Biochemist: The target is a ubiquinol-cytochrome c chaperone domain-containing protein from Parvibaculaceae.

Target sequence: MFLDRLLATFRARRKNDPVLRALYGTIMAQARQPYFFAKLKVPDTVDGRFDMVILHTYLVVARLRHGGETAEALSQDLFDHMFRDMDQALREMGVGDMGIGKRIQKMAAKFYGRGDAYDAGLEADDDMVLQEAIARNIFAAQEAPMEQVAALAGYMRAARQELATQSLDDVCAGRLRFPAPDVAAA

Starting minibinder: MSRELRRELRRMLVDYDADPEDVFRIFAEVVRAAGEDDIDEVIVLYWSLMAKVGYDEFRELFEEFRRRR

Predicted structure:
């Protein structure tokens, strides 16, 4: 089952799948919005920007998870495509074959671990579970500006809800929208 | 040298006024000089560059880089 699905996906991805490119482009465009750094105080560092890419990728993966055969395959492929695209680019830019695949696997495991924490936070009755996951993953917990952490948690809940209102057919065609970064501020 | 390039790149990646072509060029130099111990940092820098310039602009810069090789 999984192997057969993987092989079918691999063949389709050889043509630079435009759906995955569209989803990826939308994720990157939202994750770079200045509001997250200027108003929500996500550290405006290389690492903070990377953390926002992870967060938004998680939201799309979570939307597609358990959405039927096509959506589940796309969910798996979205993350795999991002890392495969990166691996190819880095190799062409001159990175030697020095265990880059193993390090990509470690990074993927870190991504899924963050996803598990966000899942637990979004499912818990107590919003502090999500806020603590955000503080730990994005703000180095001890110096987290908890008012802004709570606002980012509110954004995550609003984004999850916004994505839930968009049909799986549209998302699987590469069409999705995130809410404005300030959606929870009102 | 390589450490200084990585430090410069990190500063440029969060500078809203930095020219995407310059940022990509410095990133390419960092990647070329990277050893095995640098790969984790290179991965994070890649994603930051993608987030800074956007997917479409990154693809254009990368395709231009590919053509010049």
């Amino acid at each position: 089952m999984f192997l057969d699905r993987l092989l079918a996906t691999f063949r389709a991805r050889r043509k630079n799948d435009p759906v995955l490119r569209a989803l990826y482009g939308t994720i990157m465009a939202q994750a770079r919005q200045p509001y997250f750094f200027a108003k929500l105080k996500v550290p405006d560092t290389v690492d903070g920007r990377f953390d926002m890419v992870i967060l938004h990728t998680y939201l799309v993966v979570a939307r597609l998870r358990h959405g039927g055969e096509t959506a589940e395959a796309l969910s798996q492929d979205l993350f795999d495509h991002m890392f495969r695209d990166m691996d190819q680019a880095l190799r062409e830019m001159g990175v030697g074959d020095m265990g880059i695949g193993k390090r990509i696997q470690k990074m993927a495991a870190k991504f899924y671990g963050r996803g598990d924490a966000y899942d637990a936070g979004l499912e818990a009755d107590d919003d502090m579970v999500l806020q603590e996951a955000i503080a730990r993953n994005i703000f180095a917990a001890q110096e987290a500006p908890m008012e802004q952490v709570a606002a980012l948690a509110g954004y995550m809940r609003a984004a999850r809800q916004e994505l839930a209102t968009q049909s799986l057919d549209d998302v699987c065609a590469g069409r999705l929208r995130f809410p404005a970064p300030d959606v929870a501020a009102a | 040298m390589s450490r200084e390039l990585r430090r410069e790149l990190r500063r440029m990646l969060v500078d809203y006024d930095a020219d995407p072509e310059d940022v990509f060029r410095i990133f390419a130099e960092v990647v070329r000089a990277a050893g095995e111990d640098d790969i984790d940092e290179v991965i994070v820098l890649y994603w930051s560059l993608m987030a800074k310039v956007g997917y479409d602009e990154f693809r254009e810069l990368f395709e231009e880089f590919r053509r010049r090789r």

Structural biologist: All structures and outcomes here are computed predictions, with no measurements behind them.

Biochemist: What happens with F27L in the binder's helix 2, plus M50Y and K52R in helix 3?

Structural biologist: They are predicted to destabilize the complex severely. Originally, F27 rests against target L90 and M93, M50 meets target M28, and K52 makes a backbone hydrogen bond to target R32. The candidate cannot be placed reliably, so the cause is unclear.

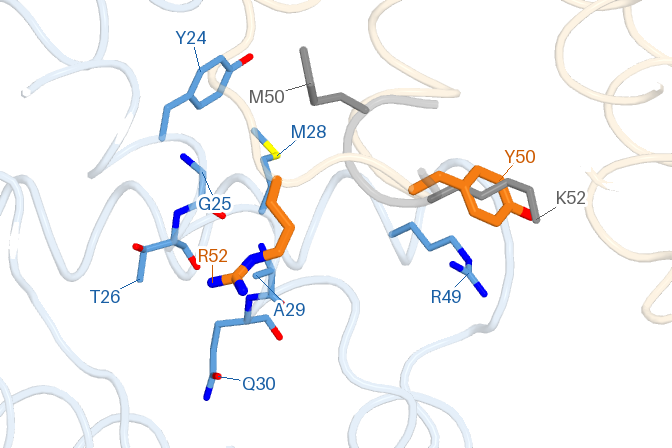
M50Y and K52R overlaid on the earlier pose near target Y24, M28 and R49, with old side chains gray, new ones orange and target residues blue. In every panel, a dashed line is a polar contact in that particular model; a bond that most other predictions lack is treated as absent in the text.

Biochemist: How about E36F, I43K and L45A, all in helix 3?

Structural biologist: A large predicted loss, with no dependable pose. In the starting design, E36 contacts target M98 and R103, I43 lies against target M86, R103 and M107, and L45 touches target V46. Lysine may be unwelcome among methionines and an arginine, but its effect isn't isolated.

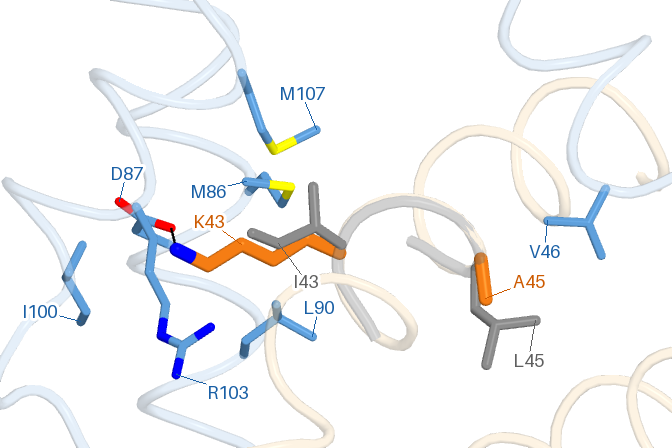
I43K and L45A with target V46, M86, R103 and M107.

Biochemist: And A51D, further along that helix?

Structural biologist: It is predicted to weaken binding. Alanine only grazes target M28, R32 and V53, whereas aspartate presses against that valine. Placing a charge against a nonpolar side chain probably costs more than the contact returns.

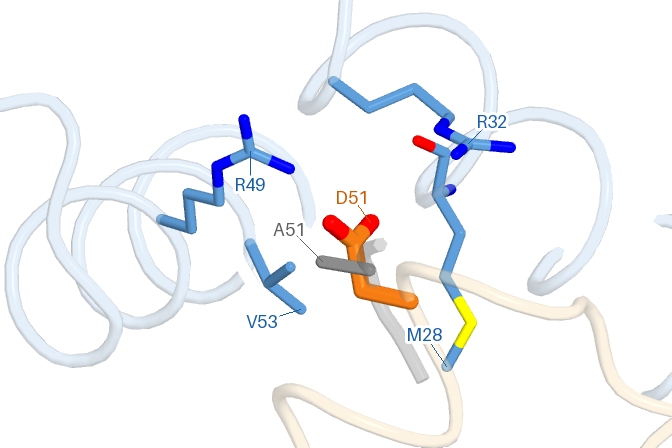
A51D with target M28, R32, R49 and V53.

Biochemist: What does I43M do?

Structural biologist: It brings a large predicted gain and becomes the working design. Methionine keeps the contacts with target M86, R103 and M107 and also reaches I104, while binder W47 picks up target F83. A longer, flexible, unbranched chain seems to fit this largely hydrophobic pocket better.

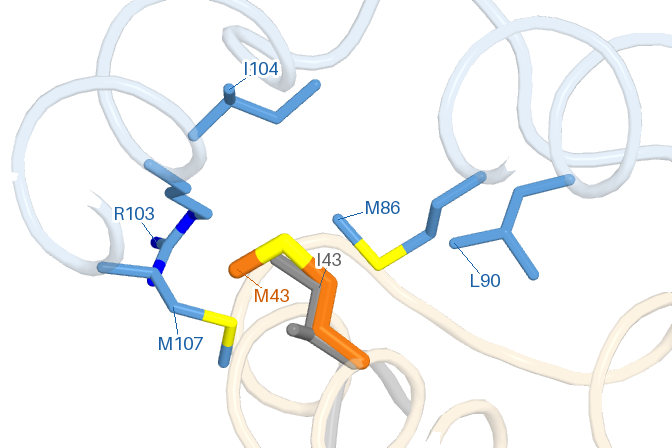
I43M with target M86, R103, I104 and M107.

Biochemist: From there, what about F27I, M43I and W47F together?

Structural biologist: The predicted effect is strongly negative, and no trustworthy pose emerges. The candidate gives up the favorable methionine while shrinking both F27, beside target L90 and M93, and W47, in the pocket around target F50 and M82. The reversal probably contributes, though I can't apportion the damage.

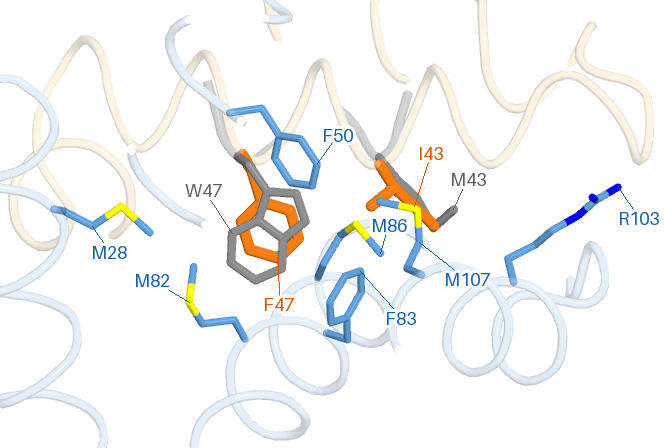
W47F and M43I with target F50, M82, M86 and M107.

Biochemist: And W47F alone?

Structural biologist: That is predicted to destabilize the complex. Phenylalanine retains target F50, M82, F83, M86 and M107 but loses Y24 and M28, and binder M50 also loses target Y24. With these neighbors, the smaller ring may leave the pocket's edge uncovered.

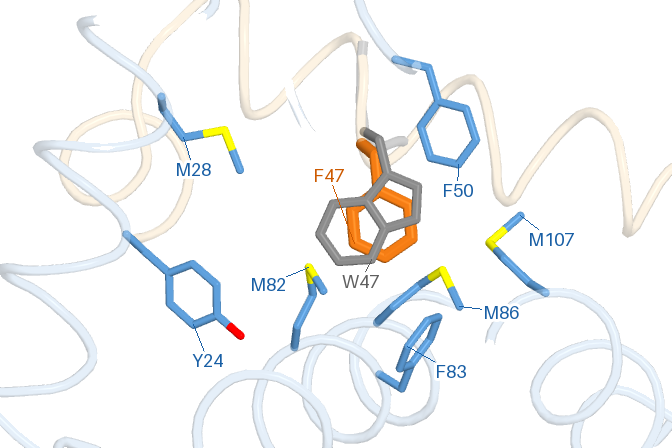
W47F with target Y24, M28, F50, M82 and F83.

Biochemist: Suppose we combine Y16Q in a binder loop, V53W in helix 3 and R66M in helix 4?

Structural biologist: Binding is predicted to weaken sharply. Y16's hydrogen bond to target R49 disappears, and glutamine finds no lasting partner. R66's salt bridge to target E92 gives way to packing against E92 and M93, while W53 adds a backbone hydrogen bond to target R32. The lost polar pairings are plausible causes, but neither is tested separately.

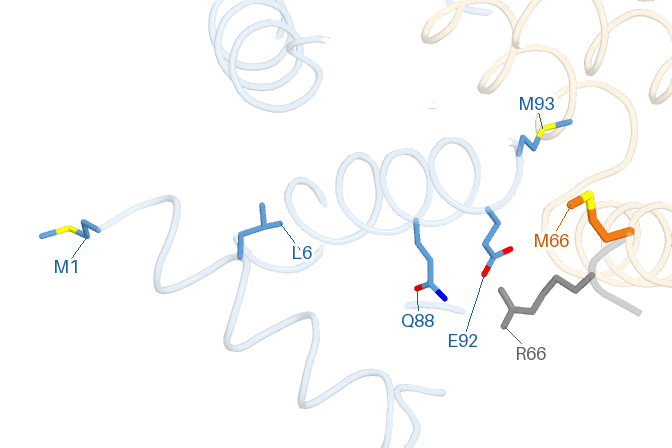
R66M with target Q88, E92 and M93.

Biochemist: How does K52W fare in helix 3?

Structural biologist: It gives a predicted loss. The backbone hydrogen bond to target R32 persists, but the bulky ring adds no contact. Meanwhile binder F27 loses target L90, and binder W47 and M50 lose target Y24, suggesting that the bulk disturbs how the binder sits.

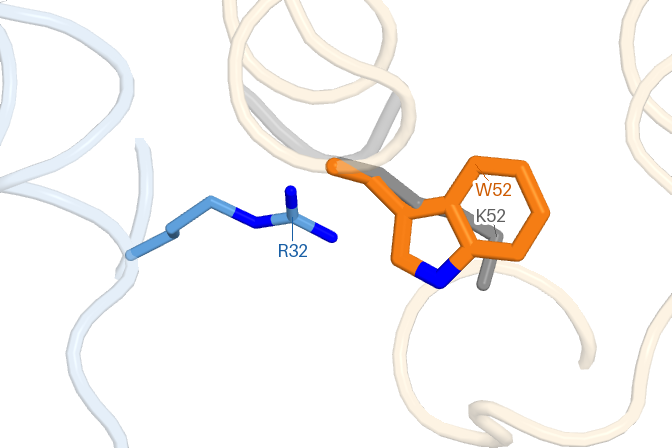
K52W beside target R32.

Biochemist: What about S48V, a turn earlier?

Structural biologist: It is predicted to stabilize the complex, and joins I43M in the working design. Serine touches only target V46, while valine also reaches R49 and F50, whose hydrocarbon surfaces likely suit its methyl groups. Binder L13 and Y16 gain contacts with target R49 too, although binder R10 loses its salt bridge to target D47.

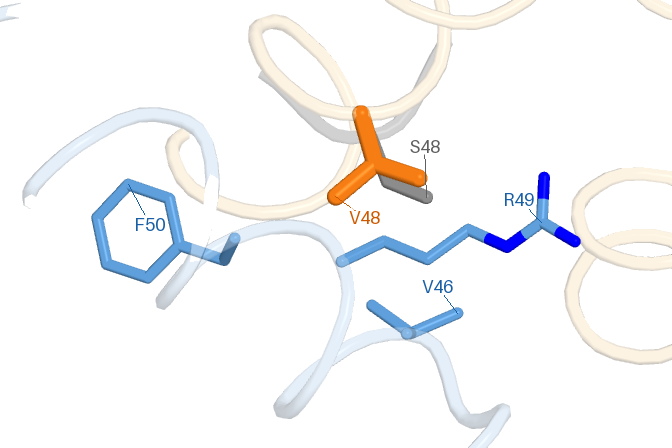
S48V with target V46, R49 and F50.

Biochemist: And I39L, early in helix 3?

Structural biologist: Predicted binding is essentially unchanged, so isoleucine stays. Both side chains meet target V95 and R103, and leucine adds M98 and I100. The extra contacts bring no evident benefit.

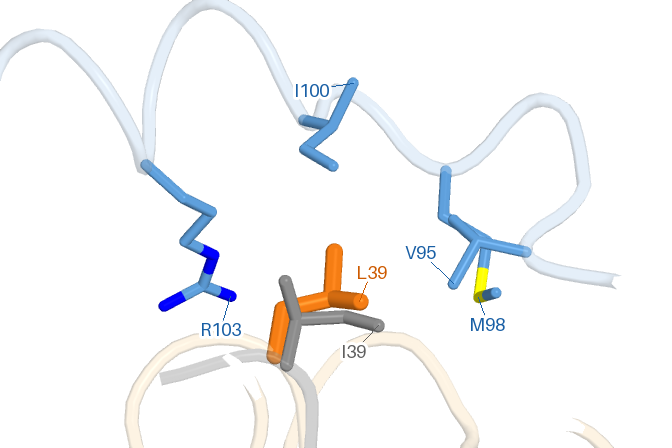
I39L with target V95, M98, I100 and R103.

Biochemist: What does reversing a charge with R59E do in helix 4?

Structural biologist: The predicted effect is neutral, and arginine remains. R59 sits near the similarly charged target R21. Glutamate forms a salt bridge with target K15 but approaches the negative D85, so attraction and repulsion may offset each other.

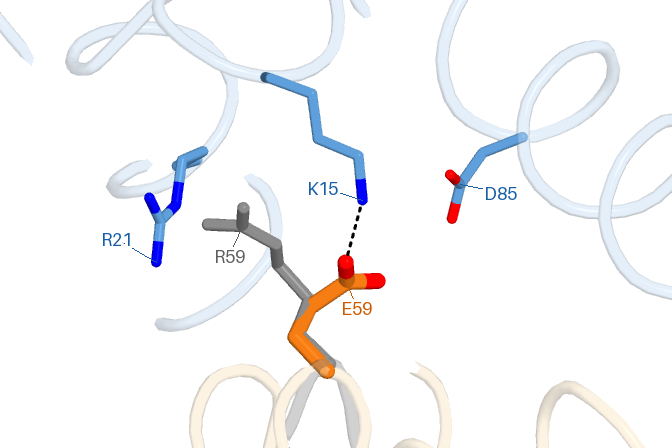
R59E with target K15, R21 and D85.

Biochemist: Back at binder position 52, what about K52H?

Structural biologist: No real predicted change, so it isn't adopted. Lysine only brushes target R32 in the working design, whereas histidine makes a backbone hydrogen bond to it. Binder Y16 also engages that arginine, but binder L13 loses its hydrogen bond to target R49, perhaps an even trade.

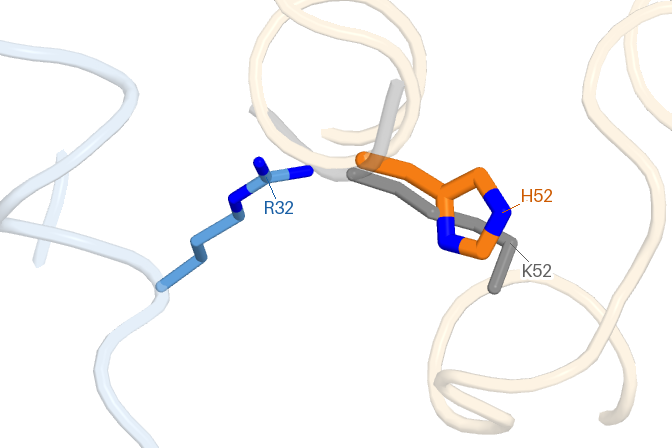
K52H beside target R32.

Biochemist: And A28L in the binder's helix 2?

Structural biologist: Predicted stability stays level, and alanine is kept. Leucine turns a glancing contact with target M93 into fuller packing, while target L90 gains binder F27 and loses binder V31. The packing appears mostly redistributed.

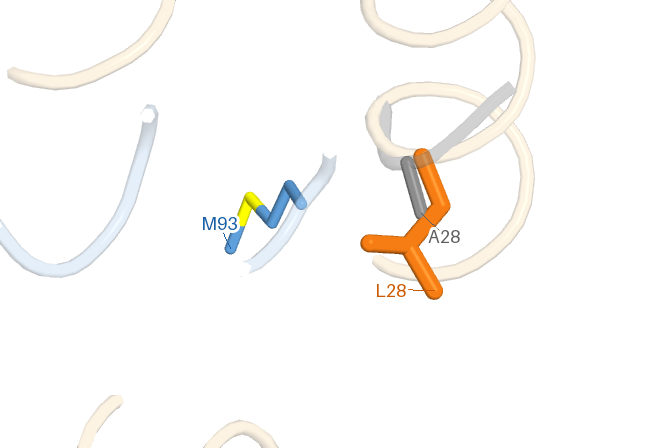
A28L beside target M93.

Biochemist: What happens with R10P in helix 1?

Structural biologist: The predicted effect is negative. Either residue touches target V46, but with proline, binder L13 loses its backbone hydrogen bond to target R49. Proline lacks the amide hydrogen a helix relies on, so it may distort this stretch.

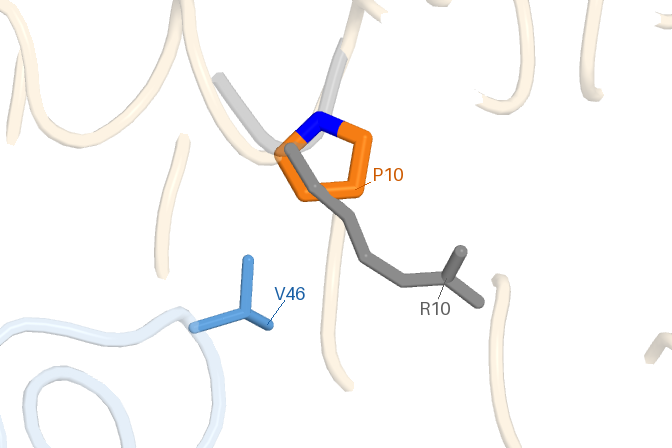
R10P beside target V46.

Biochemist: How about W47F and M50V in helix 3, with F62R in helix 4?

Structural biologist: Together they are predicted to strengthen binding, and all three enter the working design. F47 keeps tryptophan's contacts except target M28, which V50 touches as methionine does. F62 lies against target A89, E92 and M93, whereas R62 forms salt bridges with target D85 and E92 and lies along Q88 and A89. Arginine looks suited to that acidic patch, but no single mutation can claim the gain. Since W47F alone is a predicted loss in an earlier design, its cost is apparently relieved or outweighed here.

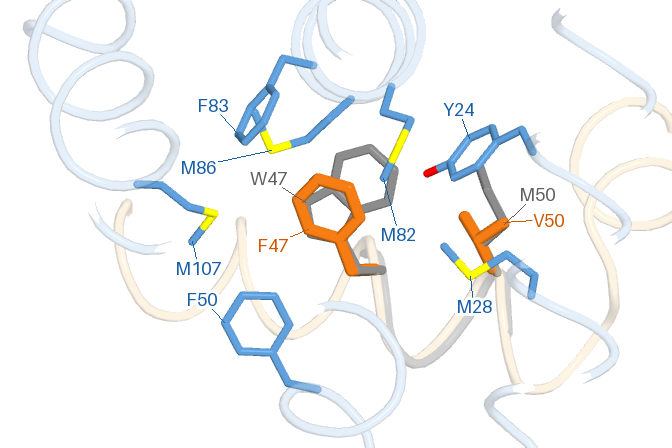
W47F and M50V with target M28, F50, M82 and M86.

Biochemist: What if R62K follows?

Structural biologist: The prediction is a tie, so arginine stays. Lysine keeps the salt bridge to target D85 and the contact with A89, but loses E92 and Q88. Binder Y46 also loses contacts, including a hydrogen bond to target Y24, without apparent cost.

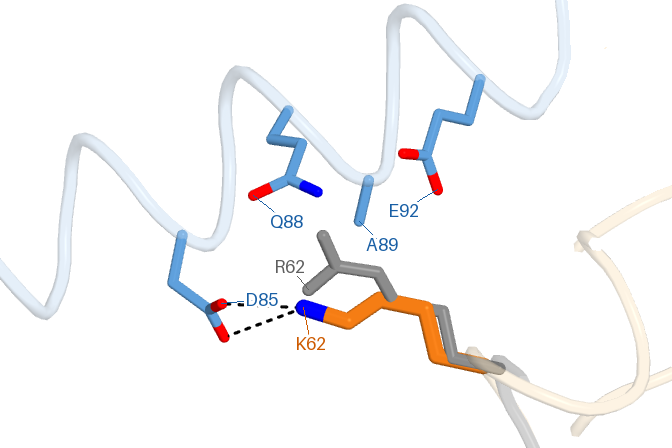
R62K with target D85, Q88, A89 and E92.

Biochemist: And R62L, which removes the charge?

Structural biologist: Predicted binding again holds steady, and the working design stands. Leucine touches target A89 and forms neither salt bridge, though binder R59 now pairs with target D85 and may compensate. A charge at binder position 62 thus seems dispensable, which cautions against crediting its salt bridges for the earlier gain.

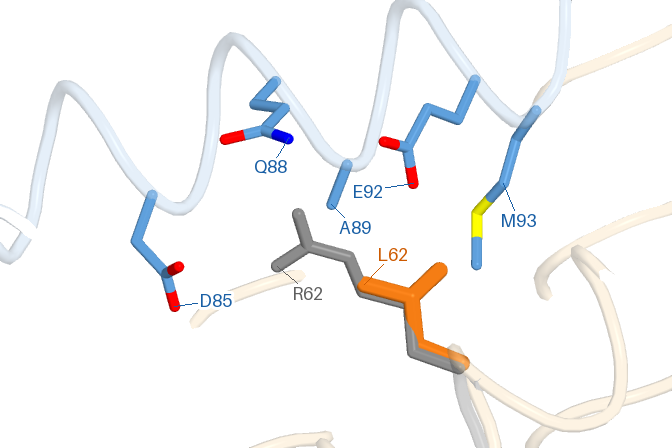
R62L with target D85, A89 and E92.

Biochemist: Which design comes out best overall?

Structural biologist: The one carrying I43M, W47F, S48V, M50V and F62R, a large predicted gain over the start with a confidently modelled interface.

Its sequence: MSRELRRELRRMLVDYDADPEDVFRIFAEVVRAAGEDDIDEVMVLYFVLVAKVGYDEFRELREEFRRRR

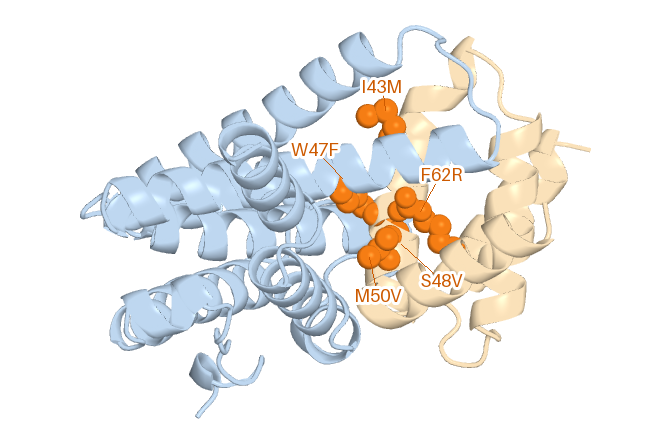
The whole final complex, with the target pale blue, the binder pale orange and side chains that differ from the start as orange spheres.

Biochemist: So what does this target want from a binder?

Structural biologist: The predictions favor a hydrophobic face on binder helix 3. The clearest preferences are flexible methionine at 43, reaching target M86, I104 and M107, and compact, nonpolar valine at 48, against target V46, R49 and F50. Between them, an aromatic at binder 47 occupies the pocket around target F50, M82 and F83, with phenylalanine favored only in company with M50V and F62R.

Around that core, binder F27 and V31 cover target L90 and M93. Polar pairs line the edges: binder Y16 with target R49, binder D40 with target R103 and K106, and binder R66 with target E92, though none is tested alone. Binder position 62 accepts arginine, lysine or leucine, and 28, 39 and 59 also show some latitude.

The predictions argue against aspartate at binder 51, tryptophan at 52 and proline at 10. Lysine at 43, aliphatic replacements for F27, and removal of Y16 or R66 also deserve caution, although that evidence comes only from combined mutations.